# Tuning a minibinder against a thioesterase

The target is a thioesterase from Actinomycetes.

Target sequence: MHPDARSSWFWIPHPRRAPKFRLVCFAHAGGAATHFSALSTALPPDTELWAAQLPGRFVRHREPPPTSLPELVAQMTDVLRSAADPEVPMALLGQSFGGLLAAEVARQLEPGLPVLALAVLSASPPHLLTSIPAITREEVPDLLLRTDGGAQEILDSAEFRDVVLNRVWTDLELLRQVPVVERPTLRCPVHAIAGTHDSEIGTAEMAQWQQYTESVFTMNELPAPHLIASAHAAELSDIVTELLRADLATCWNNHPVHQTEGR

Starting binder: SRELFLLVKHALLTIVSTFAEAIDDDGVSVEKATKFLEKVANKKDTPAGKAYAKLSDDDQKEVIDQVIDFVKETLEKAAQ

Predicted starting complex, target first:
Amino acid sequence: MHPDARSSWFWIPHPRRAPKFRLVCFAHAGGAATHFSALSTALPPDTELWAAQLPGRFVRHREPPPTSLPELVAQMTDVLRSAADPEVPMALLGQSFGGLLAAEVARQLEPGLPVLALAVLSASPPHLLTSIPAITREEVPDLLLRTDGGAQEILDSAEFRDVVLNRVWTDLELLRQVPVVERPTLRCPVHAIAGTHDSEIGTAEMAQWQQYTESVFTMNELPAPHLIASAHAAELSDIVTELLRADLATCWNNHPVHQTEGR
Amino acid sequence: SRELFLLVKHALLTIVSTFAEAIDDDGVSVEKATKFLEKVANKKDTPAGKAYAKLSDDDQKEVIDQVIDFVKETLEKAAQ
């Protein structure tokens, strides 16, 4: 693992000496890499979680926030390519906004670097984004109240309210740049995971992620709200671990790039 | 128990990290962030609040201290 890949773009809560899987995670709008701390704790020791750290927030708050989705995707893709290890398959996981970001990163990686799988949690597939009314800056507080169980306390804080609202707004502006007309497919498996208590996106919409893979598609549910990864980390770890081990055994080892050097 | 402690810790980390840079650069003291986290942890209608209520007094203080220490250490490393 190269030190440059760890220094600014990815937080690794539990470094592993000899991981068998690398799980790269992308948070919801306004979220920080620490959203995945519970999942990292719940994952088995053969899986090393890498949580994306975007410019303009938390440890990178002195950098300008990203304004170009294609540039952001290219920067993260470059880091992941340079950190790639042929003995450690890489899977991507993203929640909400992060699911769309993870899908764009996966698509850009695949021509040169195989991806083990893409897991999307509570994320509208790209072709449905044109059906969602545009959220104005003034509507962001109501969006947070519907999607984030801790939002009320943040919104009641004169000190913290504007920081969080500005960060969410920046991510929503990036979300508007997701390509919605083209439906390029991935060669890796795609696993959709829906929260049955999610008021923003249901299982029927999540099932439409099937259109984005030439490989295996699975549809999975948890009794969870919109933000799954922190509140249901143990159940999510069990599902993701089972799916990744199946993908390794069935899809990954049959990929031409891996047949001489893969597991 | 240790499971309850970690459940509370991860929930508080998730919330504080959405605004943690305000602690360093915007004049908000560690004291204000600590009071905010105590308020959140005492929300009995959340899973984290229910778990927090079951912690000993010492563990209630320790879990909040660990979250604050993580944020301070992480922001100090980023400022080097």
């Amino acid at each position: 693992m190269h030190p440059d890949a760890r220094s600014s773009w990815f937080w690794i809560p539990h470094p592993r000496r000899a991981p068998k899987f690398r799980l790269v995670c992308f948070a919801h709008a306004g979220g920080a890499a620490t959203h995945f701390s519970a999942l990292s704790t719940a994952l088995p020791p053969d899986t090393e979680l890498w949580a994306a750290q975007l410019p303009g927030r938390f440890v990178r708050h002195r950098e300008p926030p990203p304004t170009s989705l294609p540039e952001l995707v290219a920067q993260m893709t470059d880091v992941l390519r340079s950190a790639a290890d042929p003995e450690v398959p890489m899977a991507l996981l993203g929640q909400s906004f992060g699911g769309l970001l993870a899908a764009e990163v996966a698509r850009q990686l695949e021509p040169g670097l195989p991806v083990l799988a893409l897991a999307v949690l509570s994320a509208s597939p790209p072709h449905l984004l044109t059906s969602i009314p545009a959220i104005t800056r003034e509507e962001v507080p109501d969006l947070l109240l519907r999607t984030d169980g801790g939002a009320q306390e943040i919104l009641d804080s004169a000190e913290f309210r504007d920081v969080v609202l500005n960060r969410v707004w920046t991510d929503l502006e990036l979300l508007r740049q997701v390509p919605v007309v083209e439906r390029p497919t991935l060669r890796c498996p795609v696993h959709a995971i829906a929260g049955t208590h999610d008021s923003e996106i249901g299982t029927a919409e999540m099932a439409q992620w099937q259109q984005y893979t030439e490989s295996v598609f699975t549809m999975n549910e948890l009794p969870a709200p919109h933000l799954i990864a922190s509140a249901h980390a143990a159940e999510l770890s069990d599902i993701v671990t089972e799916l990744l081990r199946a993908d390794l055994a069935t899809c990954w080892n049959n990929h031409p790039v891996h047949q001489t050097e893969g597991r | 128990s240790r499971e309850l402690f970690l459940l509370v810790k991860h929930a508080l980390l998730t919330i504080v990290s959405t605004f943690a840079e305000a602690i360093d650069d915007d004049g908000v003291s560690v004291e204000k962030a600590t009071k905010f986290l105590e308020k959140v942890a005492n929300k009995k209608d959340t899973p984290a609040g229910k778990a927090y209520a079951k912690l000993s007094d010492d563990d209630q203080k320790e879990v909040i201290d660990q979250v604050i220490d993580f944020v301070k250490e992480t922001l100090e490393k980023a400022a080097q």

Every structure and binding outcome here comes from computation, not experiment.

## 1. Positions 19, 21 and 78

Is a variant with F to Y at position 19, E to N at position 21 and A to H at position 78 a weaker or stronger partner?

Result: Predicted to be weaker. Binder Y19 still meets target F160, and binder H78 gains a hydrogen bond to target V59's backbone. However, the shorter, neutral N21 loses the salt bridge to target R167. No substitution can be blamed individually, and the starting sequence remains the working design.

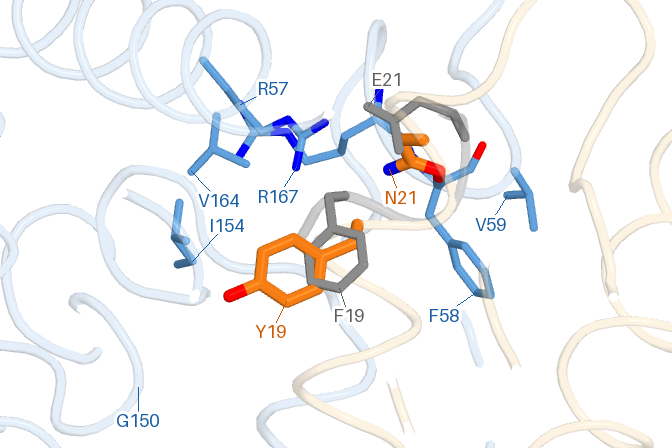
E21N and F19Y near target F58, I154 and R167, with old side chains gray, new ones orange and target residues blue. The close-ups each come from a single predicted structure, whose polar contacts are dashed; only those that persist from model to model count as bonds in the text.

## 2. Position 75

Consider L to A at position 75, in helix 4. Does it raise, lower or preserve binding?

Result: Lowers it, in the model. Leucine rests against target F58, while alanine makes no lasting contact, probably sacrificing hydrophobic burial. Leucine stays.

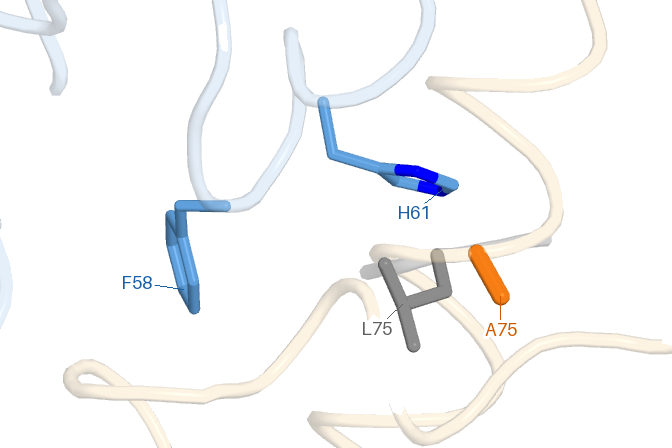
L75A with target F58 and H61.

## 3. Positions 10, 21 and 25

What should we expect from H to N at position 10, E to Q at position 21 and D to Q at position 25, all in helix 1?

Result: Improved predicted binding. Binder N10 retains hydrogen bonding with target S37 and T41. Both glutamines lie against target H61, giving up salt bridges to target R167 and R62. The contacts do not explain the gain or single out a cause. All three substitutions enter the working design.

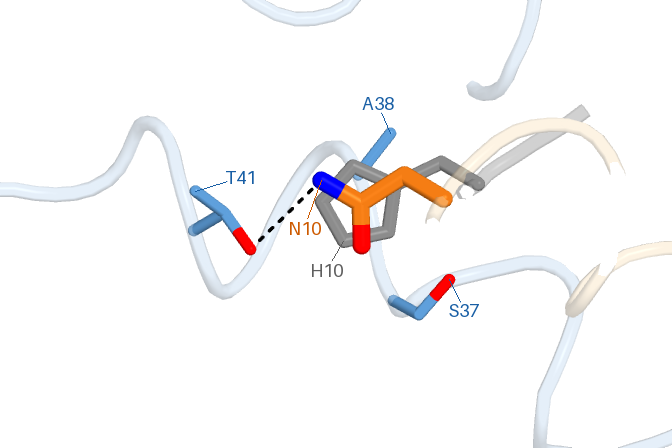
H10N with target S37, A38 and T41.

## 4. Position 14

Does T to I at position 14, in helix 1, favour binding or disfavour it?

Result: The prediction favours it. Threonine's contact with target H35 gives way to a backbone hydrogen bond with target T34. Binder T18 and Q21 gain contact with target V163, and T18 gains a hydrogen bond to target R167. Isoleucine, branched like threonine but nonpolar, may seat the helix better. It is carried forward.

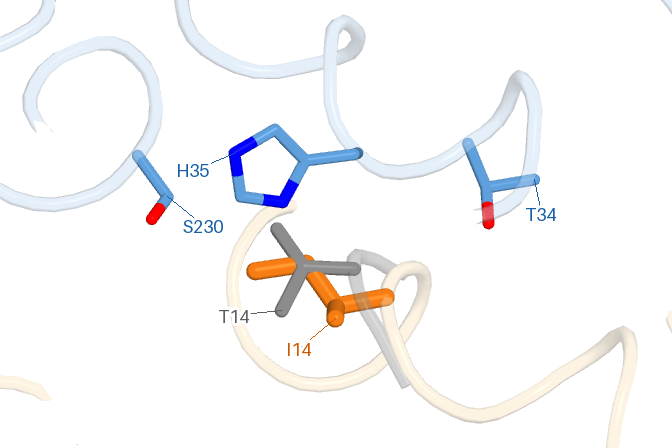
T14I with target T34, H35 and S230.

## 5. Position 15

With I to H at position 15, does the binder hold more tightly or more loosely than the working design?

Result: Neither; computed binding is similar. Both side chains only graze target I154, and histidine also brushes target G150, so extra polarity may matter little at this edge of helix 1. Isoleucine stays.

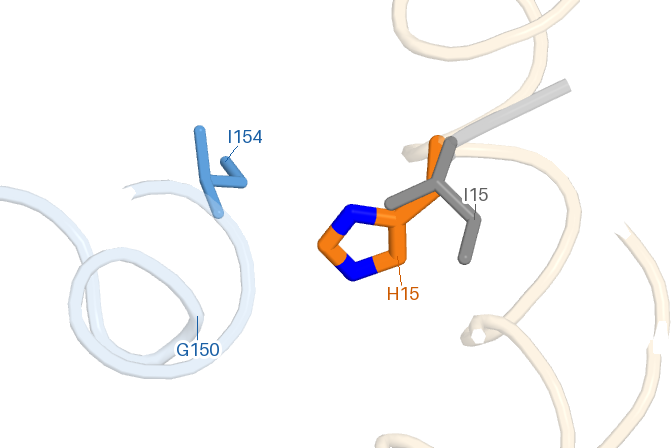
I15H with target G150 and I154.

## 6. Position 10

Does N to W at position 10 make a weaker or stronger partner?

Result: Much weaker, by prediction. Tryptophan covers target S37, A38 and T41 without asparagine's hydrogen bonds, and binder S17 loses its bonds to target R167. The bulky ring probably displaces helix 1. Asparagine stays.

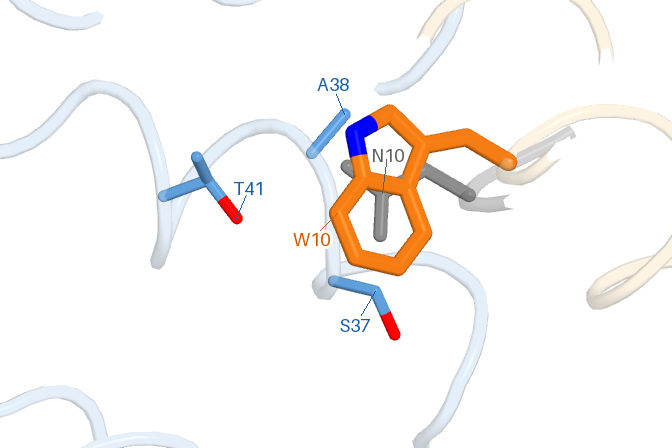
N10W with target S37, A38 and T41.

## 7. Position 14

Consider I to L at position 14. Does binding rise, fall or hold?

Result: It is predicted to fall. Leucine leans on target H35 and S230, but the backbone hydrogen bond to target T34 disappears, as does that from binder S17 to target R167. These side chains are isomers, so shape is the likely cause. Isoleucine stays.

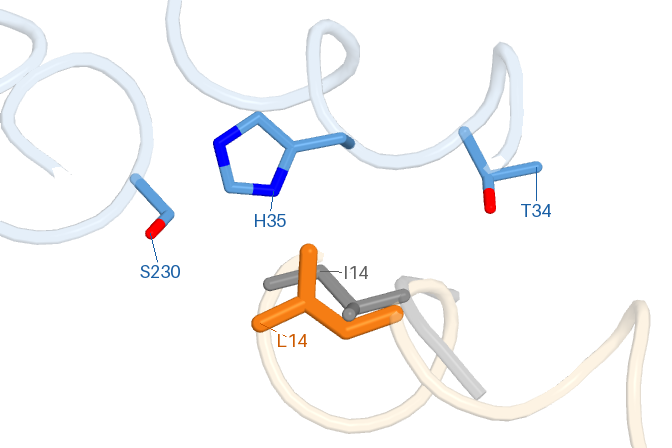
I14L with target T34, H35 and S230.

## 8. Positions 13, 32 and 75

What is the outlook for L to D at position 13, K to Q at position 32 and L to A at position 75?

Result: Greatly impaired predicted binding, with no reliable placement of the binder. In the working design, L13 bonds through its backbone to target T34, and K32 pairs with target E159. Adding charge in helix 1 and removing it in helix 2 could both hurt, and A75 was unfavourable alone earlier. None is kept.

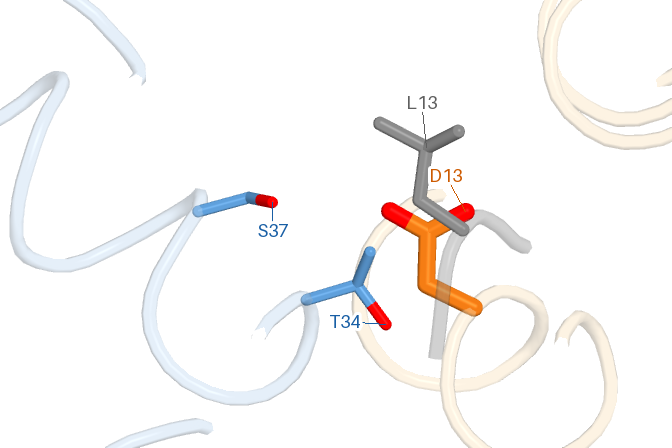
L13D with target T34 and S37.

## 9. Position 75

Does L to I at position 75 favour or disfavour binding?

Result: Favours it, as modelled. Either residue now only skims target H61, but binder S17 gains a hydrogen bond to target F58's backbone, and binder A78 reaches target R62. The benefit seems indirect, perhaps from how a large, branched side chain settles helix 4. I75 joins the working design.

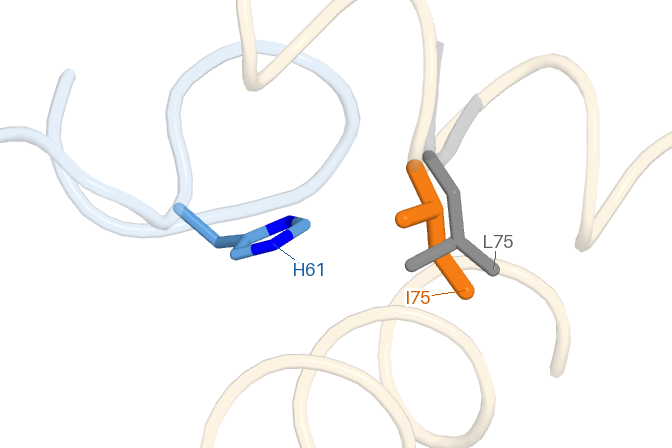
L75I with target H61.

## 10. Position 79

Does A to Q at position 79, near the end of helix 4, tighten or loosen binding?

Result: Neither, according to the prediction. Glutamine makes fuller contact with target R62 while binder A78 loses its own, possibly an even trade. Alanine stays.

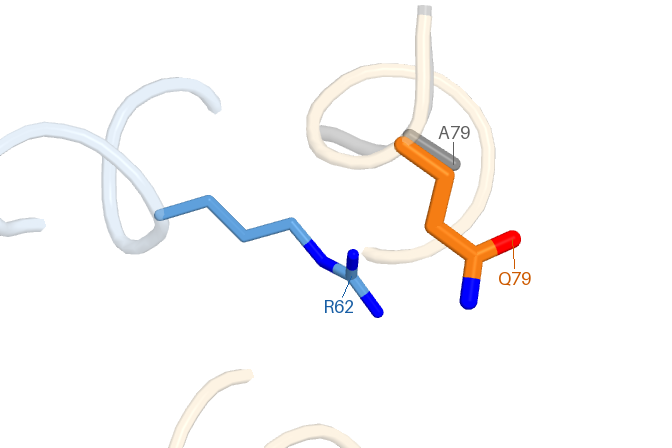
A79Q with target R62.

## 11. Position 77

Is the variant with K to L at position 77 a weaker or stronger partner?

Result: Apparently neither, in the model. Both helix 4 side chains rest against target V59, suggesting that lysine's hydrocarbon stem serves as well as leucine. Lysine stays.

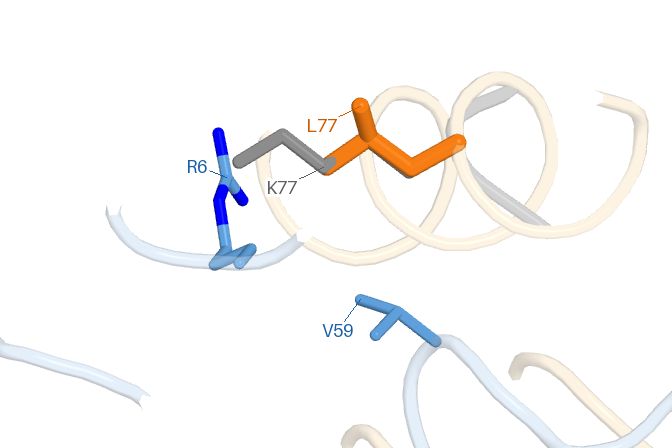
K77L with target R6 and V59.

## 12. Position 22

Consider A to M at position 22, in helix 1. Does it raise, lower or preserve binding?

Result: Lowers predicted binding sharply. Alanine sits against target F160. Methionine also reaches target E159, but binder T18 and Q21 leave target V163, and binder S17 loses its bond to target F58. The longer side chain probably wedges the surfaces apart. Alanine stays.

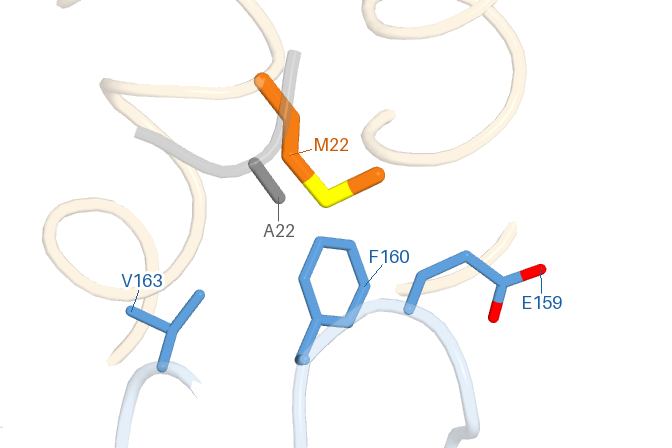
A22M with target E159, F160 and V163.

## 13. Positions 10, 14 and 20

What should we expect from N to S at position 10, I to F at position 14 and A to M at position 20?

Result: Severely impaired predicted binding. The binder shifts: its S10 lacks the bonds to target S37 and T41, F14 moves to target D148 and G150, and M20 finds no stable partner. Binder E3 also approaches the like-charged target E235. The causes cannot be separated, and none of the substitutions is kept.

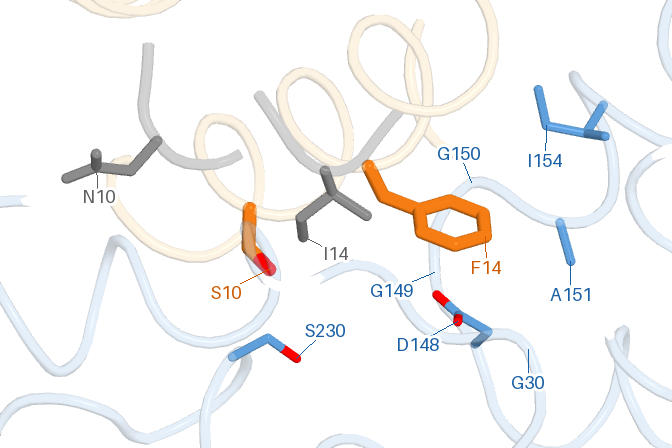
I14F and N10S near target D148, G150 and S230.

## 14. Position 43

Does K to H at position 43, in a loop, favour or disfavour binding?

Result: The model strongly disfavours it. The salt bridge with target E153 becomes a hydrogen bond, and distant contacts with target S37, F58 and R62 slip. Shorter and mostly neutral, histidine is probably a poorer partner for glutamate. Lysine stays.

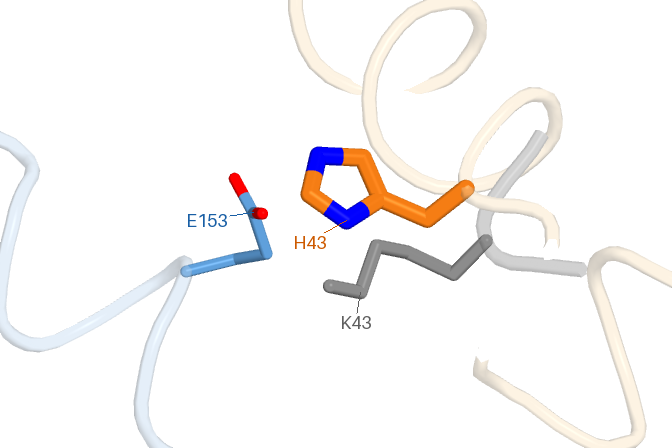
K43H with target E153.

## 15. Positions 14, 74 and 79

Do I to L at position 14, T to S at position 74 and A to I at position 79 give tighter or looser binding?

Result: Looser, by prediction. Binder L14 again meets target H35 and S230. Lacking threonine's methyl group, binder S74 keeps target F58 but loses V59, while binder I79 only brushes target R62. L14 was unfavourable alone and may account for the decline. None is kept.

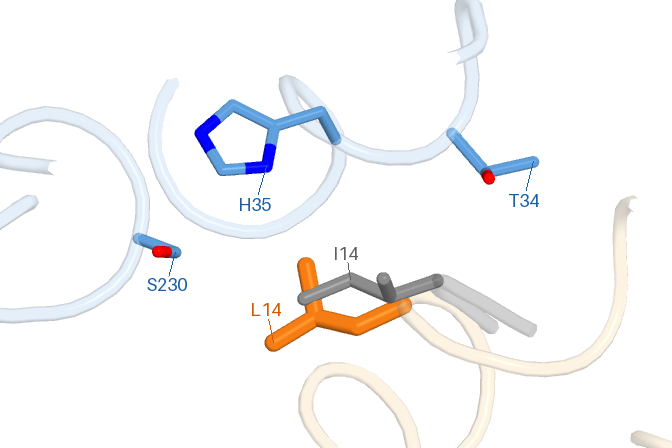
I14L with target T34, H35 and S230.

## 16. Position 10

Does N to Y at position 10 make a weaker or stronger partner?

Result: Predicted to be far weaker. Tyrosine keeps a hydrogen bond to target T41 but not S37, and binder S17 loses bonds to target F58 and R167. As with tryptophan, a large ring seems to disturb the helix. Asparagine stays.

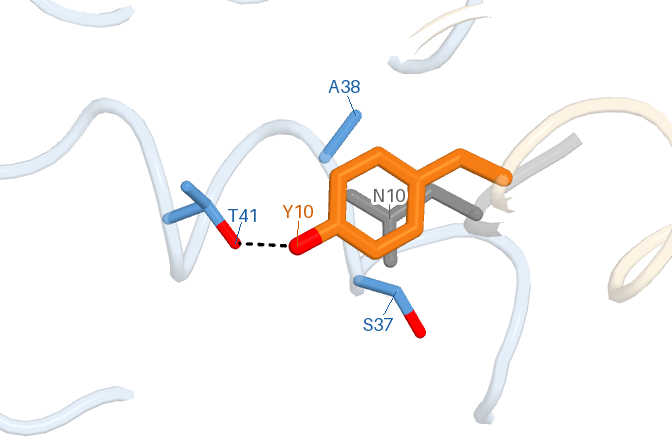
N10Y with target S37, A38 and T41.

## 17. Positions 10, 21 and 68

Consider N to H at position 10, Q to E at position 21 and I to L at position 68. Does binding rise, fall or hold?

Result: Computed binding falls. Binder H10 preserves the bonds to target S37 and T41, E21 restores the salt bridge with target R167, and position 68 stays clear of the target. Yet binder S17 leaves target F58, and T18 leaves target F160, which may outweigh the charge pairing. No single substitution can be blamed, and none is kept.

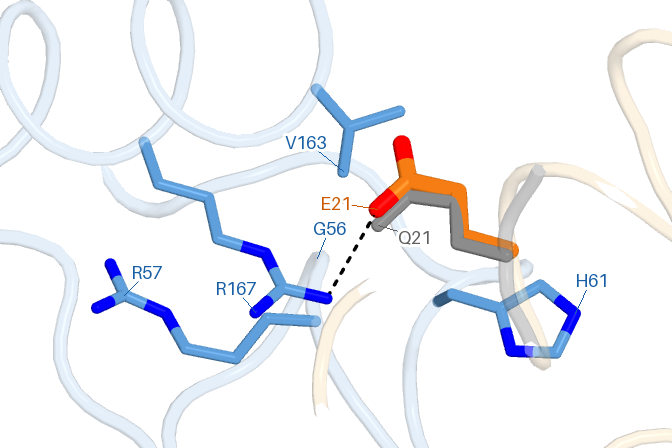
Q21E with target H61, V163 and R167.

## The resulting design

The best design is variant 9, carrying N10, I14, Q21, Q25 and I75. Its interface is confidently modelled, and its predicted binding is far better than the starting binder's.

Final sequence: SRELFLLVKNALLIIVSTFAQAIDQDGVSVEKATKFLEKVANKKDTPAGKAYAKLSDDDQKEVIDQVIDFVKETIEKAAQ

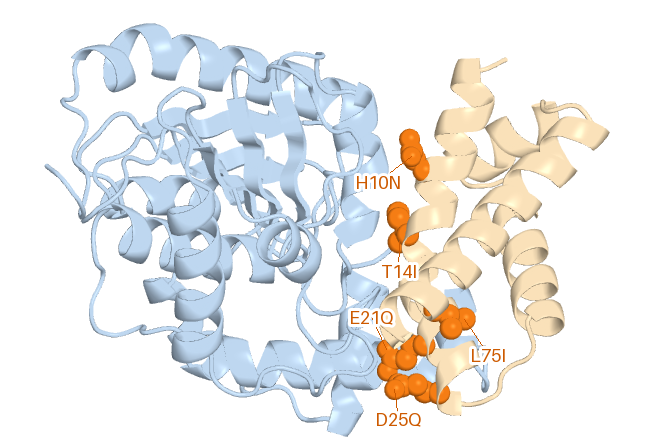
The final complex, with the target pale blue, the binder pale orange and side chains changed from the start as orange spheres.

## What this target wants

Along helix 1, the predictions favour a compact hydrogen-bonding residue at binder position 10, facing target S37 and T41, with isoleucine at 14 and alanine at 22. Binder S17, T18 and Q21 gather around target R167, where a salt bridge appears dispensable, although glutamine at 21 was never tested alone.

Elsewhere, the models favour lysine at binder position 43 for target E153. They retain binder K32 and D24 opposite target E159 and R62, and binder F19 and F36 against target F160. In helix 4, F70 and T74 cover the target's F58 and V59 patch, with isoleucine preferred at 75. Binder positions 15, 77 and 79 tolerate the substitutions tried.

The predictions argue against large rings at 10, leucine at 14, added bulk at 22, histidine at 43 and alanine at 75.